# Mutational analysis of a nanobody directed at a Spirochaetota protein

The target was the methylated-DNA-[protein]-cysteine S-methyltransferase DNA binding domain-containing protein from unclassified Spirochaetota.

Target sequence: MKEQVMTIRWILSQIPYSRVCSYGGVAALAGVPLGARTVARLLHSCSKVDRLPWWRVIRSDGHIALPKGGGFEEQAARLAEEGIRVDSHGMVNLAEYAWYGPVPVQPGSSGQWPEA

Starting nanobody, numbered sequentially: EVQLVESGGGVVQPGGSLRLSCAASGFTISNSFLYWYRQAAGIERELIASITPGGIKRYVDSVKGRFTISRDNSENTMYLQMNSLRAEDTGLYYCAAVKVTPRNTIPSDGTDYWGQGTLVTVSS

In silico complex, binder last:
């Protein structure tokens, strides 16, 4: 249980600038299948204190999960500041911005998965 | 004194198979992301496969269906099964690892480890 939380927090901290990951995607990377609610709960309770990039986490269908008046506007603004387009329906194009997990760094490496 | 050591490379005919191994020492792989890269002459090193601590596998399209990454945490070893090999698979194959660490881990001797590579040659 504690190890799972530490792994999820580490994965969250690794989401790069200008990229997004779904709640379920973070859970899968952390080895917690069907753990999307666990990720959501952890982000809600811990992200400010731990300086986690909570705004880079969205739903698997591409929508911002936070409600208008309850964090939607701040999340959309932070994504836009990073160059991530959020359309009028609160959607992000996952094909364009998705992050698929950490990669090792080597000299000259971008540190990202190659495009599909 | 972390090491990743690849083995199993060699010369094989097109259509043949090889199994690469990556043995880790100095850390346990159970909580690590593991990767295979390859480098052909004149080309940058490319990521071809990965496996998460939970066993979720990912491949680039050029190897999908022919290569299988796997891990055996009890032997502290990762594998790459390569089937239906082609001339374009020729290259130096590297294993790599990213170890999950606490946020406050100091010193910064890195979470990333690389092997030295094993050569695979596919020739008729």
């Amino acid at each position: 249980m504690k190890e799972q939380v530490m792994t999820i927090r580490w994965i969250l901290s690794q989401i790069p600038y200008s990229r997004v990951c779904s709640y379920g995607g973070v859970a899968a990377l952390a080895g917690v299948p069907l753990g999307a609610r666990t990720v959501a709960r952890l982000l809600h309770s811990c992200s400010k204190v731990d300086r986690l990039p909570w705004w880079r986490v969205i739903r698997s269908d591409g929508h911002i999960a936070l409600p208008k008046g309850g964090g939607f506007e701040e999340q959309a603004a932070r994504l836009a500041e990073e160059g991530i387009r959020v359309d009028s329906h609160g959607m992000v194009n996952l094909a364009e911005y998705a992050w698929y997990g950490p990669v090792p760094v080597q000299p000259g490496s971008s540190g990202q998965w190659p495009e599909a | 004194e972390v090491q990743l050591v690849e083995s199993g490379g060699g010369v094989v005919q097109p259509g043949g198979s090889l199994r690469l191994s990556c043995a880790a020492s100095g850390f346990t792989i159970s909580n690590s992301f593991l990767y295979w890269y390859r480098q052909a002459a004149g080309i940058e090193r490319e990521l071809i496969a990965s496996i998460t601590p939970g066993g979720i596998k990912r491949y680039v399209d050029s190897v999908k269906g022919r290569f299988t990454i796997s891990r055996d945490n009890s032997e502290n070893t990762m594998y790459l099964q390569m089937n239906s090999l082609r001339a374009e698979d020729t290259g130096l194959y590297y294993c790599a690892a990213v170890k999950v660490t606490p946020r406050n881990t100091i010193p910064s001797d890195g979470t990333d480890y690389w092997g030295q590579g094993t050569l695979v040659t596919v020739s008729s």

All structures and outcomes described here were computed, and none was measured.

## 1. F33->T

In CDR1 of the starting nanobody, the first parent, F33 lay against target W10, I11, L29 and P102. For target binding, F33->T was predicted to be highly detrimental. No reliable binding mode emerged, probably because the small, polar threonine could not cover this hydrophobic patch.

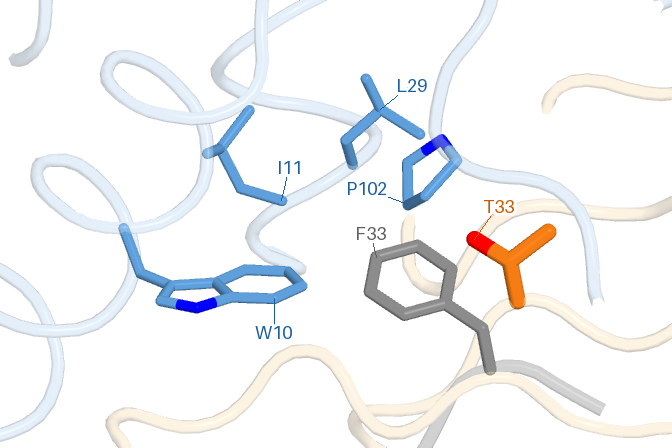
F33->T beside target W10, I11, L29 and P102, with the old side chain gray, the new orange and target residues blue. Dashes in these pictures mark polar contacts in a single prediction; the text counts only contacts that most of the models share.

## 2. A96->N/D112->I

CDR3 residues A96 and D112 both contacted target P104, and D112 hydrogen-bonded to the backbone of target V105. This variant was predicted to bind far more weakly than the parent. Its placement was uncertain. Asparagine may have crowded the proline, and isoleucine cannot form a side-chain hydrogen bond, but these effects were not separated.

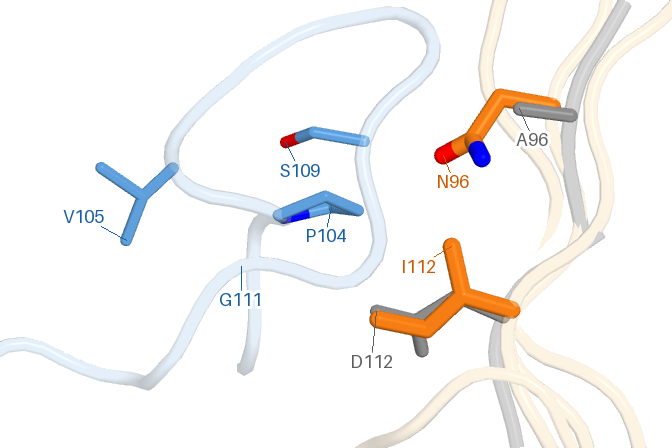
A96->N/D112->I near target P104 and V105.

## 3. S50->L

S50 in CDR2 rested against target W113. S50->L left the nanobody a weaker predicted binder. Leucine made no lasting target contact, and binder R58 lost its contact with target Y100, suggesting that the added bulk was poorly accommodated.

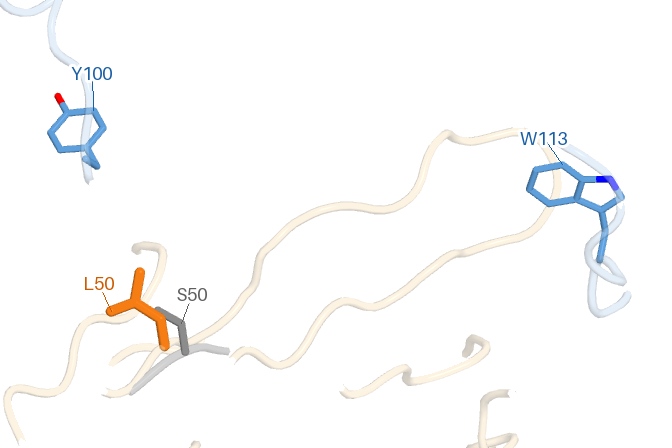
S50->L near target Y100 and W113.

## 4. R58->V/D112->S

R58 in CDR2 touched target Y100 and W113, while binder D112 engaged target P104 and V105. R58->V/D112->S left the modelled hold on the target about as it was, and the parent was retained. Valine had no persistent partner, whereas serine contacted both P104 and V105 and preserved the hydrogen bond. Neither charge therefore appeared essential.

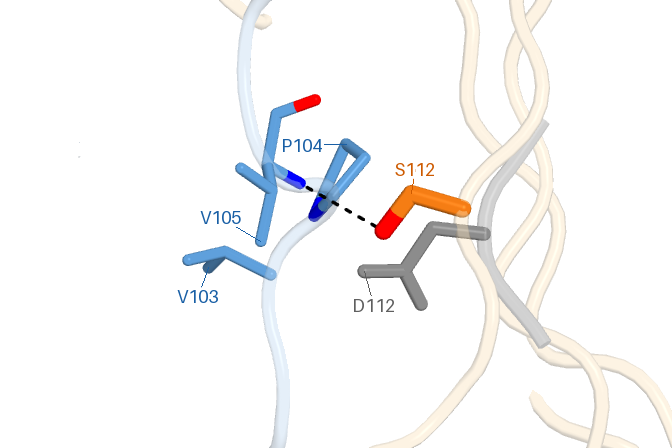
D112->S beside target V103, P104 and V105.

## 5. T52->Q/R58->E

Within CDR2, T52 grazed target A28 and L29, and R58 met target Y100 and W113. As far as predicted binding went, T52->Q/R58->E was roughly neutral and was not kept. The longer glutamine reached L29, but glutamate found no stable partner and binder Y35 stopped packing against target P102. Gains and losses may have cancelled.

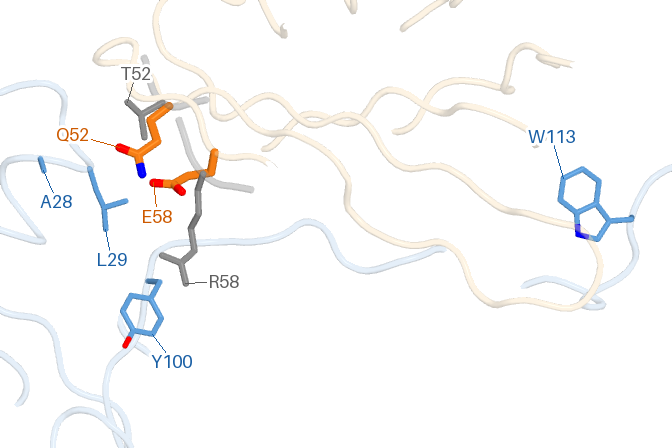
T52->Q/R58->E with target A28, L29, Y100 and W113.

## 6. R58->T/T101->N

Binder R58 lay against target Y100 and W113, while T101 in CDR3 only brushed target W10. The variant was predicted to bind more strongly than the parent and replaced it. The nanobody shifted, N101 formed a backbone-mediated hydrogen bond with W10, and binder T105 gained contact with target S13. Since T58 made no consistent contact, CDR3 was the likelier source of improvement, although neither mutation was tested alone.

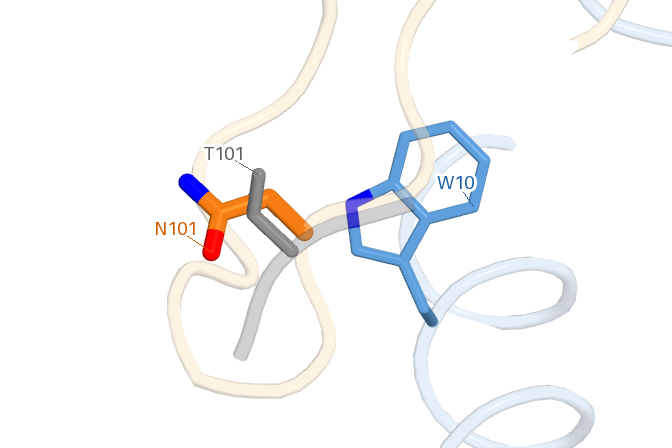
T101->N beside target W10.

## 7. Y35->R

Y35 in CDR1 hydrogen-bonded to the backbone of target P102 and packed against target V103 and P104. Y35->R made the nanobody a much weaker predicted binder. No dependable complex was obtained. A flexible, charged arginine presumably could not replace a rigid ring that both covered nonpolar residues and positioned a hydroxyl.

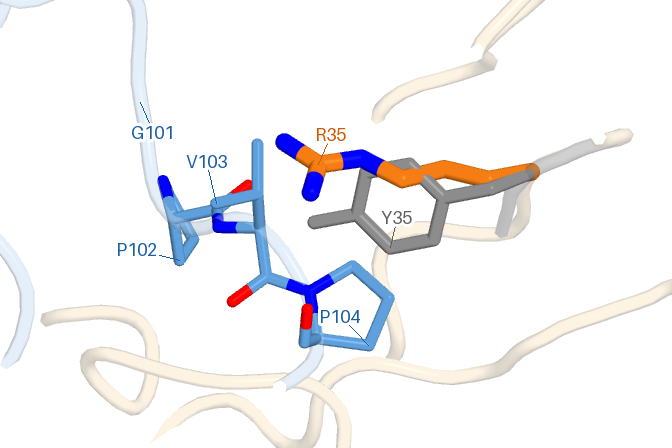
Y35->R, overlaid on the parent's pose, with target P102, V103 and P104.

## 8. T105->I

T105 in CDR3 contacted the helical target residue S13. T105->I left the predicted grip essentially unchanged and was not adopted. Isoleucine, also beta-branched, kept the same contact, implying that the threonine hydroxyl contributed little.

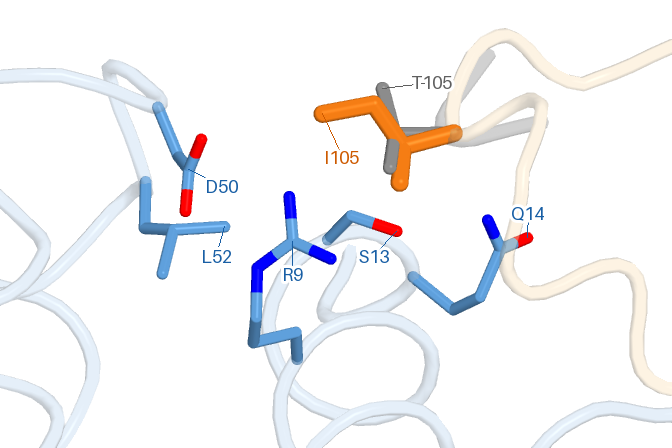
T105->I near target R9, S13, Q14 and D50.

## 9. P53->L

P53 in CDR2 made only marginal contact with target L29. For predicted binding, P53->L was beneficial, and it was carried forward. Leucine settled against target A30, although binder F33 lost contact with target W10. The longer aliphatic side chain probably reached this nonpolar helix end better than proline.

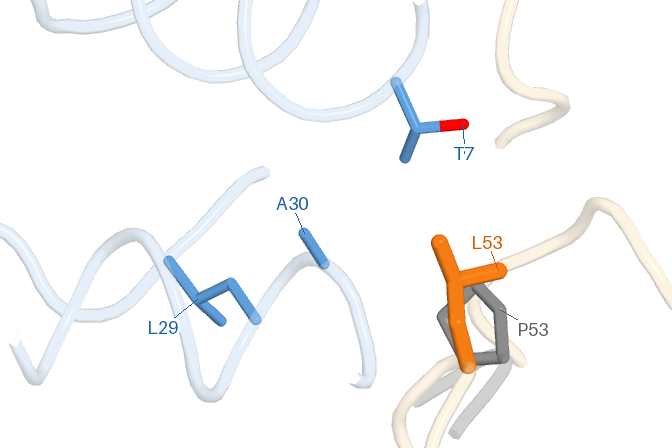
P53->L with target T7, L29 and A30.

## 10. N104->I/D112->F

In CDR3, N104 shared a backbone-mediated hydrogen bond with target W10, while D112 touched target P104 and bonded to the V105 backbone. This variant was predicted to bind about as strongly as the parent, which was retained. Both bonds disappeared: isoleucine merely skimmed target W10 and S13, and phenylalanine lay against P104 and V105. Nonpolar packing may have offset the losses.

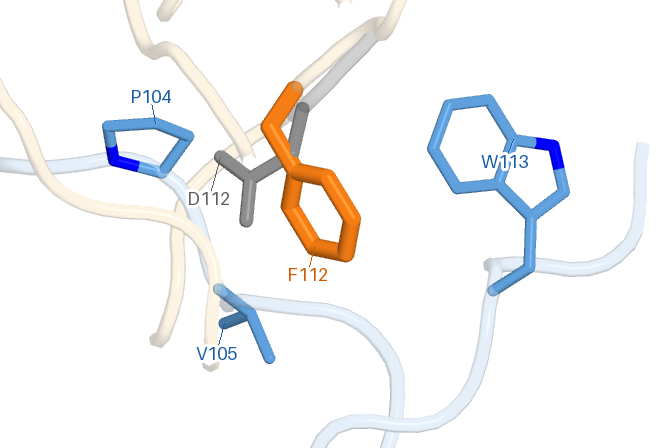
D112->F with target P104, V105 and W113.

## 11. S108->K

S108 in CDR3 lightly touched target Q14. S108->K left an approximately equal predicted binder and was set aside. Lysine lay against target W10, where its methylene chain could suit the indole, but this contact brought no evident advantage.

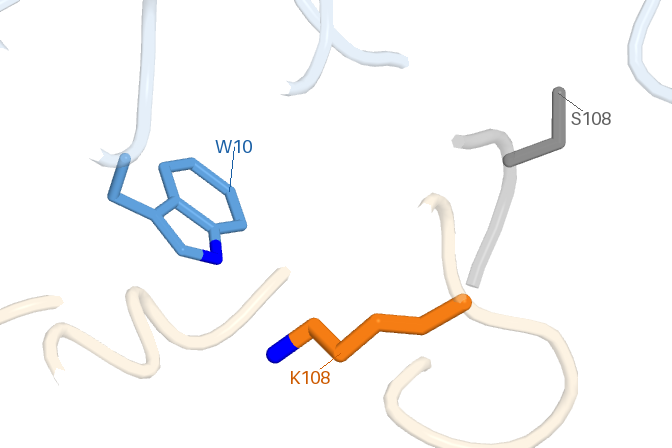
S108->K beside target W10, with the parent overlaid on the variant's pose.

## 12. F33->V/K99->W

Binder F33 covered target I11, L29 and P102, while K99 in CDR3 scarcely reached target W10. F33->V/K99->W left the modelled hold far looser than the parent's. No binding mode could be assigned with confidence. Loss of the phenyl ring was a plausible cause, given F33->T, although the bulky tryptophan may also have interfered.

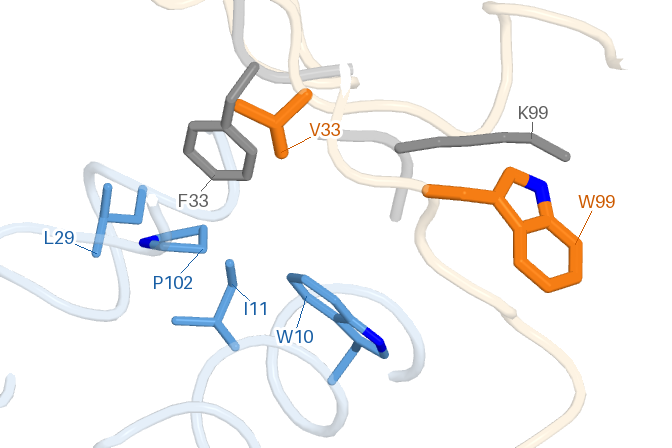
F33->V/K99->W with target W10, I11, L29 and P102.

## 13. Y35->P

Binder Y35 still bonded to target P102 and rested on V103 and P104 of the same loop. In terms of target binding, Y35->P was predicted to be severely detrimental. The complex could not be modelled reliably. Proline lacks both the aromatic ring and the hydroxyl, and may also have distorted the nanobody strand.

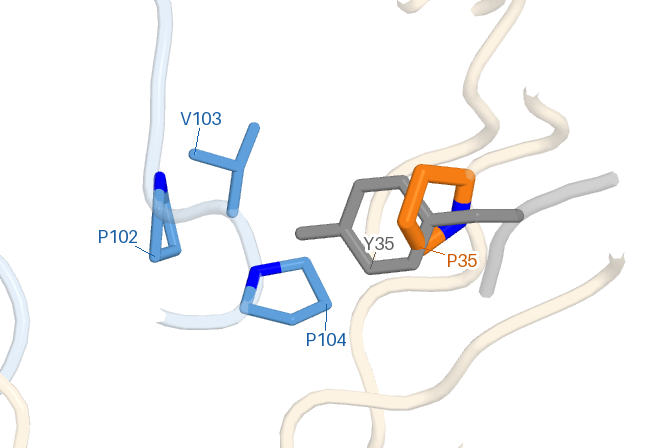
Y35->P beside target P102, V103 and P104.

## 14. N104->S/T105->I

Binder N104 was hydrogen-bonded to target W10, and its neighbour T105 touched target S13. The variant's computed binding roughly matched the parent's, and it was not kept. Serine only grazed W10 and S13, while isoleucine contacted target S13 and R51. As with N104->I, the hydrogen bond appeared dispensable.

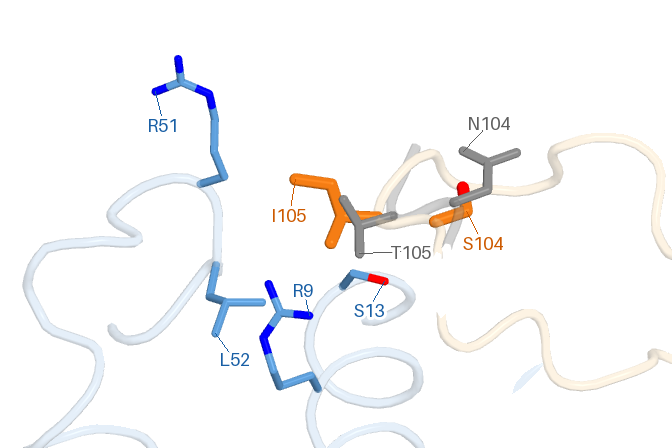
N104->S/T105->I near target R9, S13, R51 and L52.

## 15. T105->L/D109->G

In CDR3, T105 touched target S13, whereas D109 had no regular target partner. T105->L/D109->G produced a stronger predicted binder, which became the parent. Leucine nestled among target R9, W10, S13 and D50, and backbone hydrogen bonds linked it to S13 and G109 to target Q14. Leucine may have fitted where beta-branched residues could not, and glycine may have let the loop approach the helix, but their contributions were not isolated.

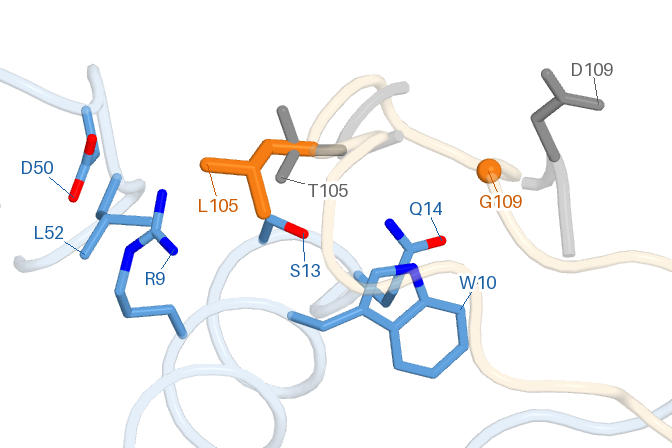
T105->L/D109->G with target R9, W10, S13, Q14 and D50.

## 16. Y35->E/L53->W

Binder Y35 engaged target P102 through P104, and binder L53 contacted target A30. Relative to the parent, Y35->E/L53->W greatly loosened the predicted hold. No trustworthy arrangement emerged. The earlier replacements of Y35 pointed to loss of the tyrosine, though tryptophan could also have been too large beside A30.

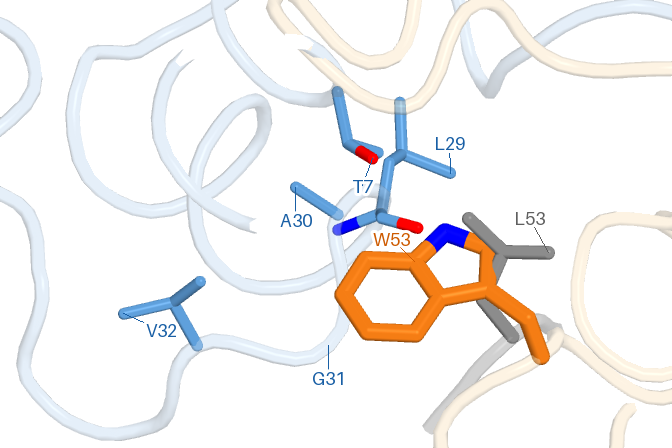
L53->W, overlaid on the parent's pose, near target L29, A30 and G31.

## 17. V100->S/N101->W

Both CDR3 residues engaged target W10, V100 by packing and N101 through a backbone-mediated hydrogen bond. For predicted binding, V100->S/N101->W was strongly detrimental. Serine touched W10 and formed a backbone hydrogen bond with it, while tryptophan contacted target E3 and bonded to target T7. Binder F33 and V98 also gained contact with W10. However, binder V98 and P102 lost contact with target V103 and M6, respectively, and binder N104 lost its bond to W10. The loop may have been seated less favorably, but the contacts alone did not explain so large a decline.

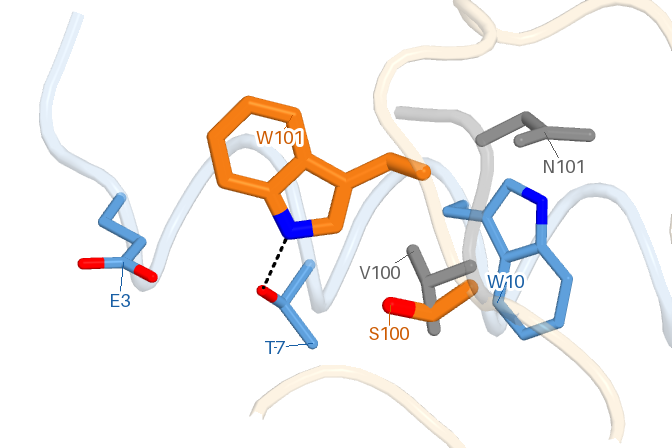
V100->S/N101->W with target E3, T7 and W10.

## Preferences of the target

The best design was variant 15, which carried P53->L/R58->T/T101->N/T105->L/D109->G and was predicted to bind far better than the starting nanobody, with a confidently modelled interface.

Final sequence: EVQLVESGGGVVQPGGSLRLSCAASGFTISNSFLYWYRQAAGIERELIASITLGGIKTYVDSVKGRFTISRDNSENTMYLQMNSLRAEDTGLYYCAAVKVNPRNLIPSGGTDYWGQGTLVTVSS

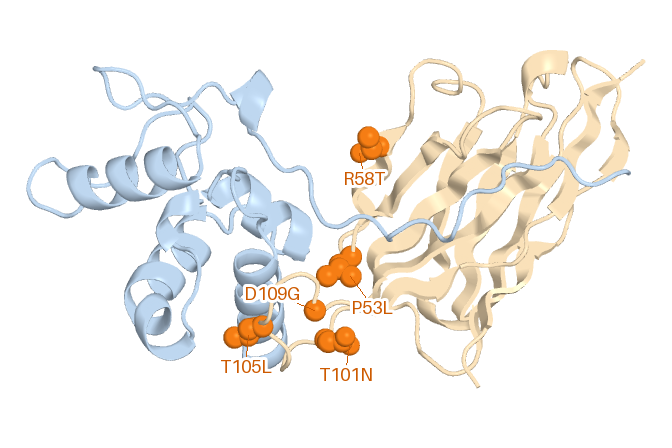
The final complex, with the target pale blue, the binder pale orange and side chains differing from the start as orange spheres.

The predictions favored a binder that engaged two surfaces. The target's proline-rich loop, P102 to P107, was held by binder Y35, A96, V98 and D112, together with framework Y37, R45 and W114. On the target helices, W10, S13 and Q14 received CDR3 packing and backbone hydrogen bonds, while A30 met binder L53. Binder F33 bridged the two surfaces.

The preferred binder had aromatic residues at 33 and 35, alanine at 96, valine at 100 and leucine at 53. Asparagine at 101, leucine at 105 and glycine at 109 were also favored, although each entered in a paired mutation. Positions 52, 58, 104 and 108 tolerated change, and 112 accepted serine or phenylalanine, making A96->N the likelier liability in variant 2. The predictions argued against shrinking F33, replacing Y35 or placing leucine at 50, and against the combinations A96->N/D112->I and V100->S/N101->W.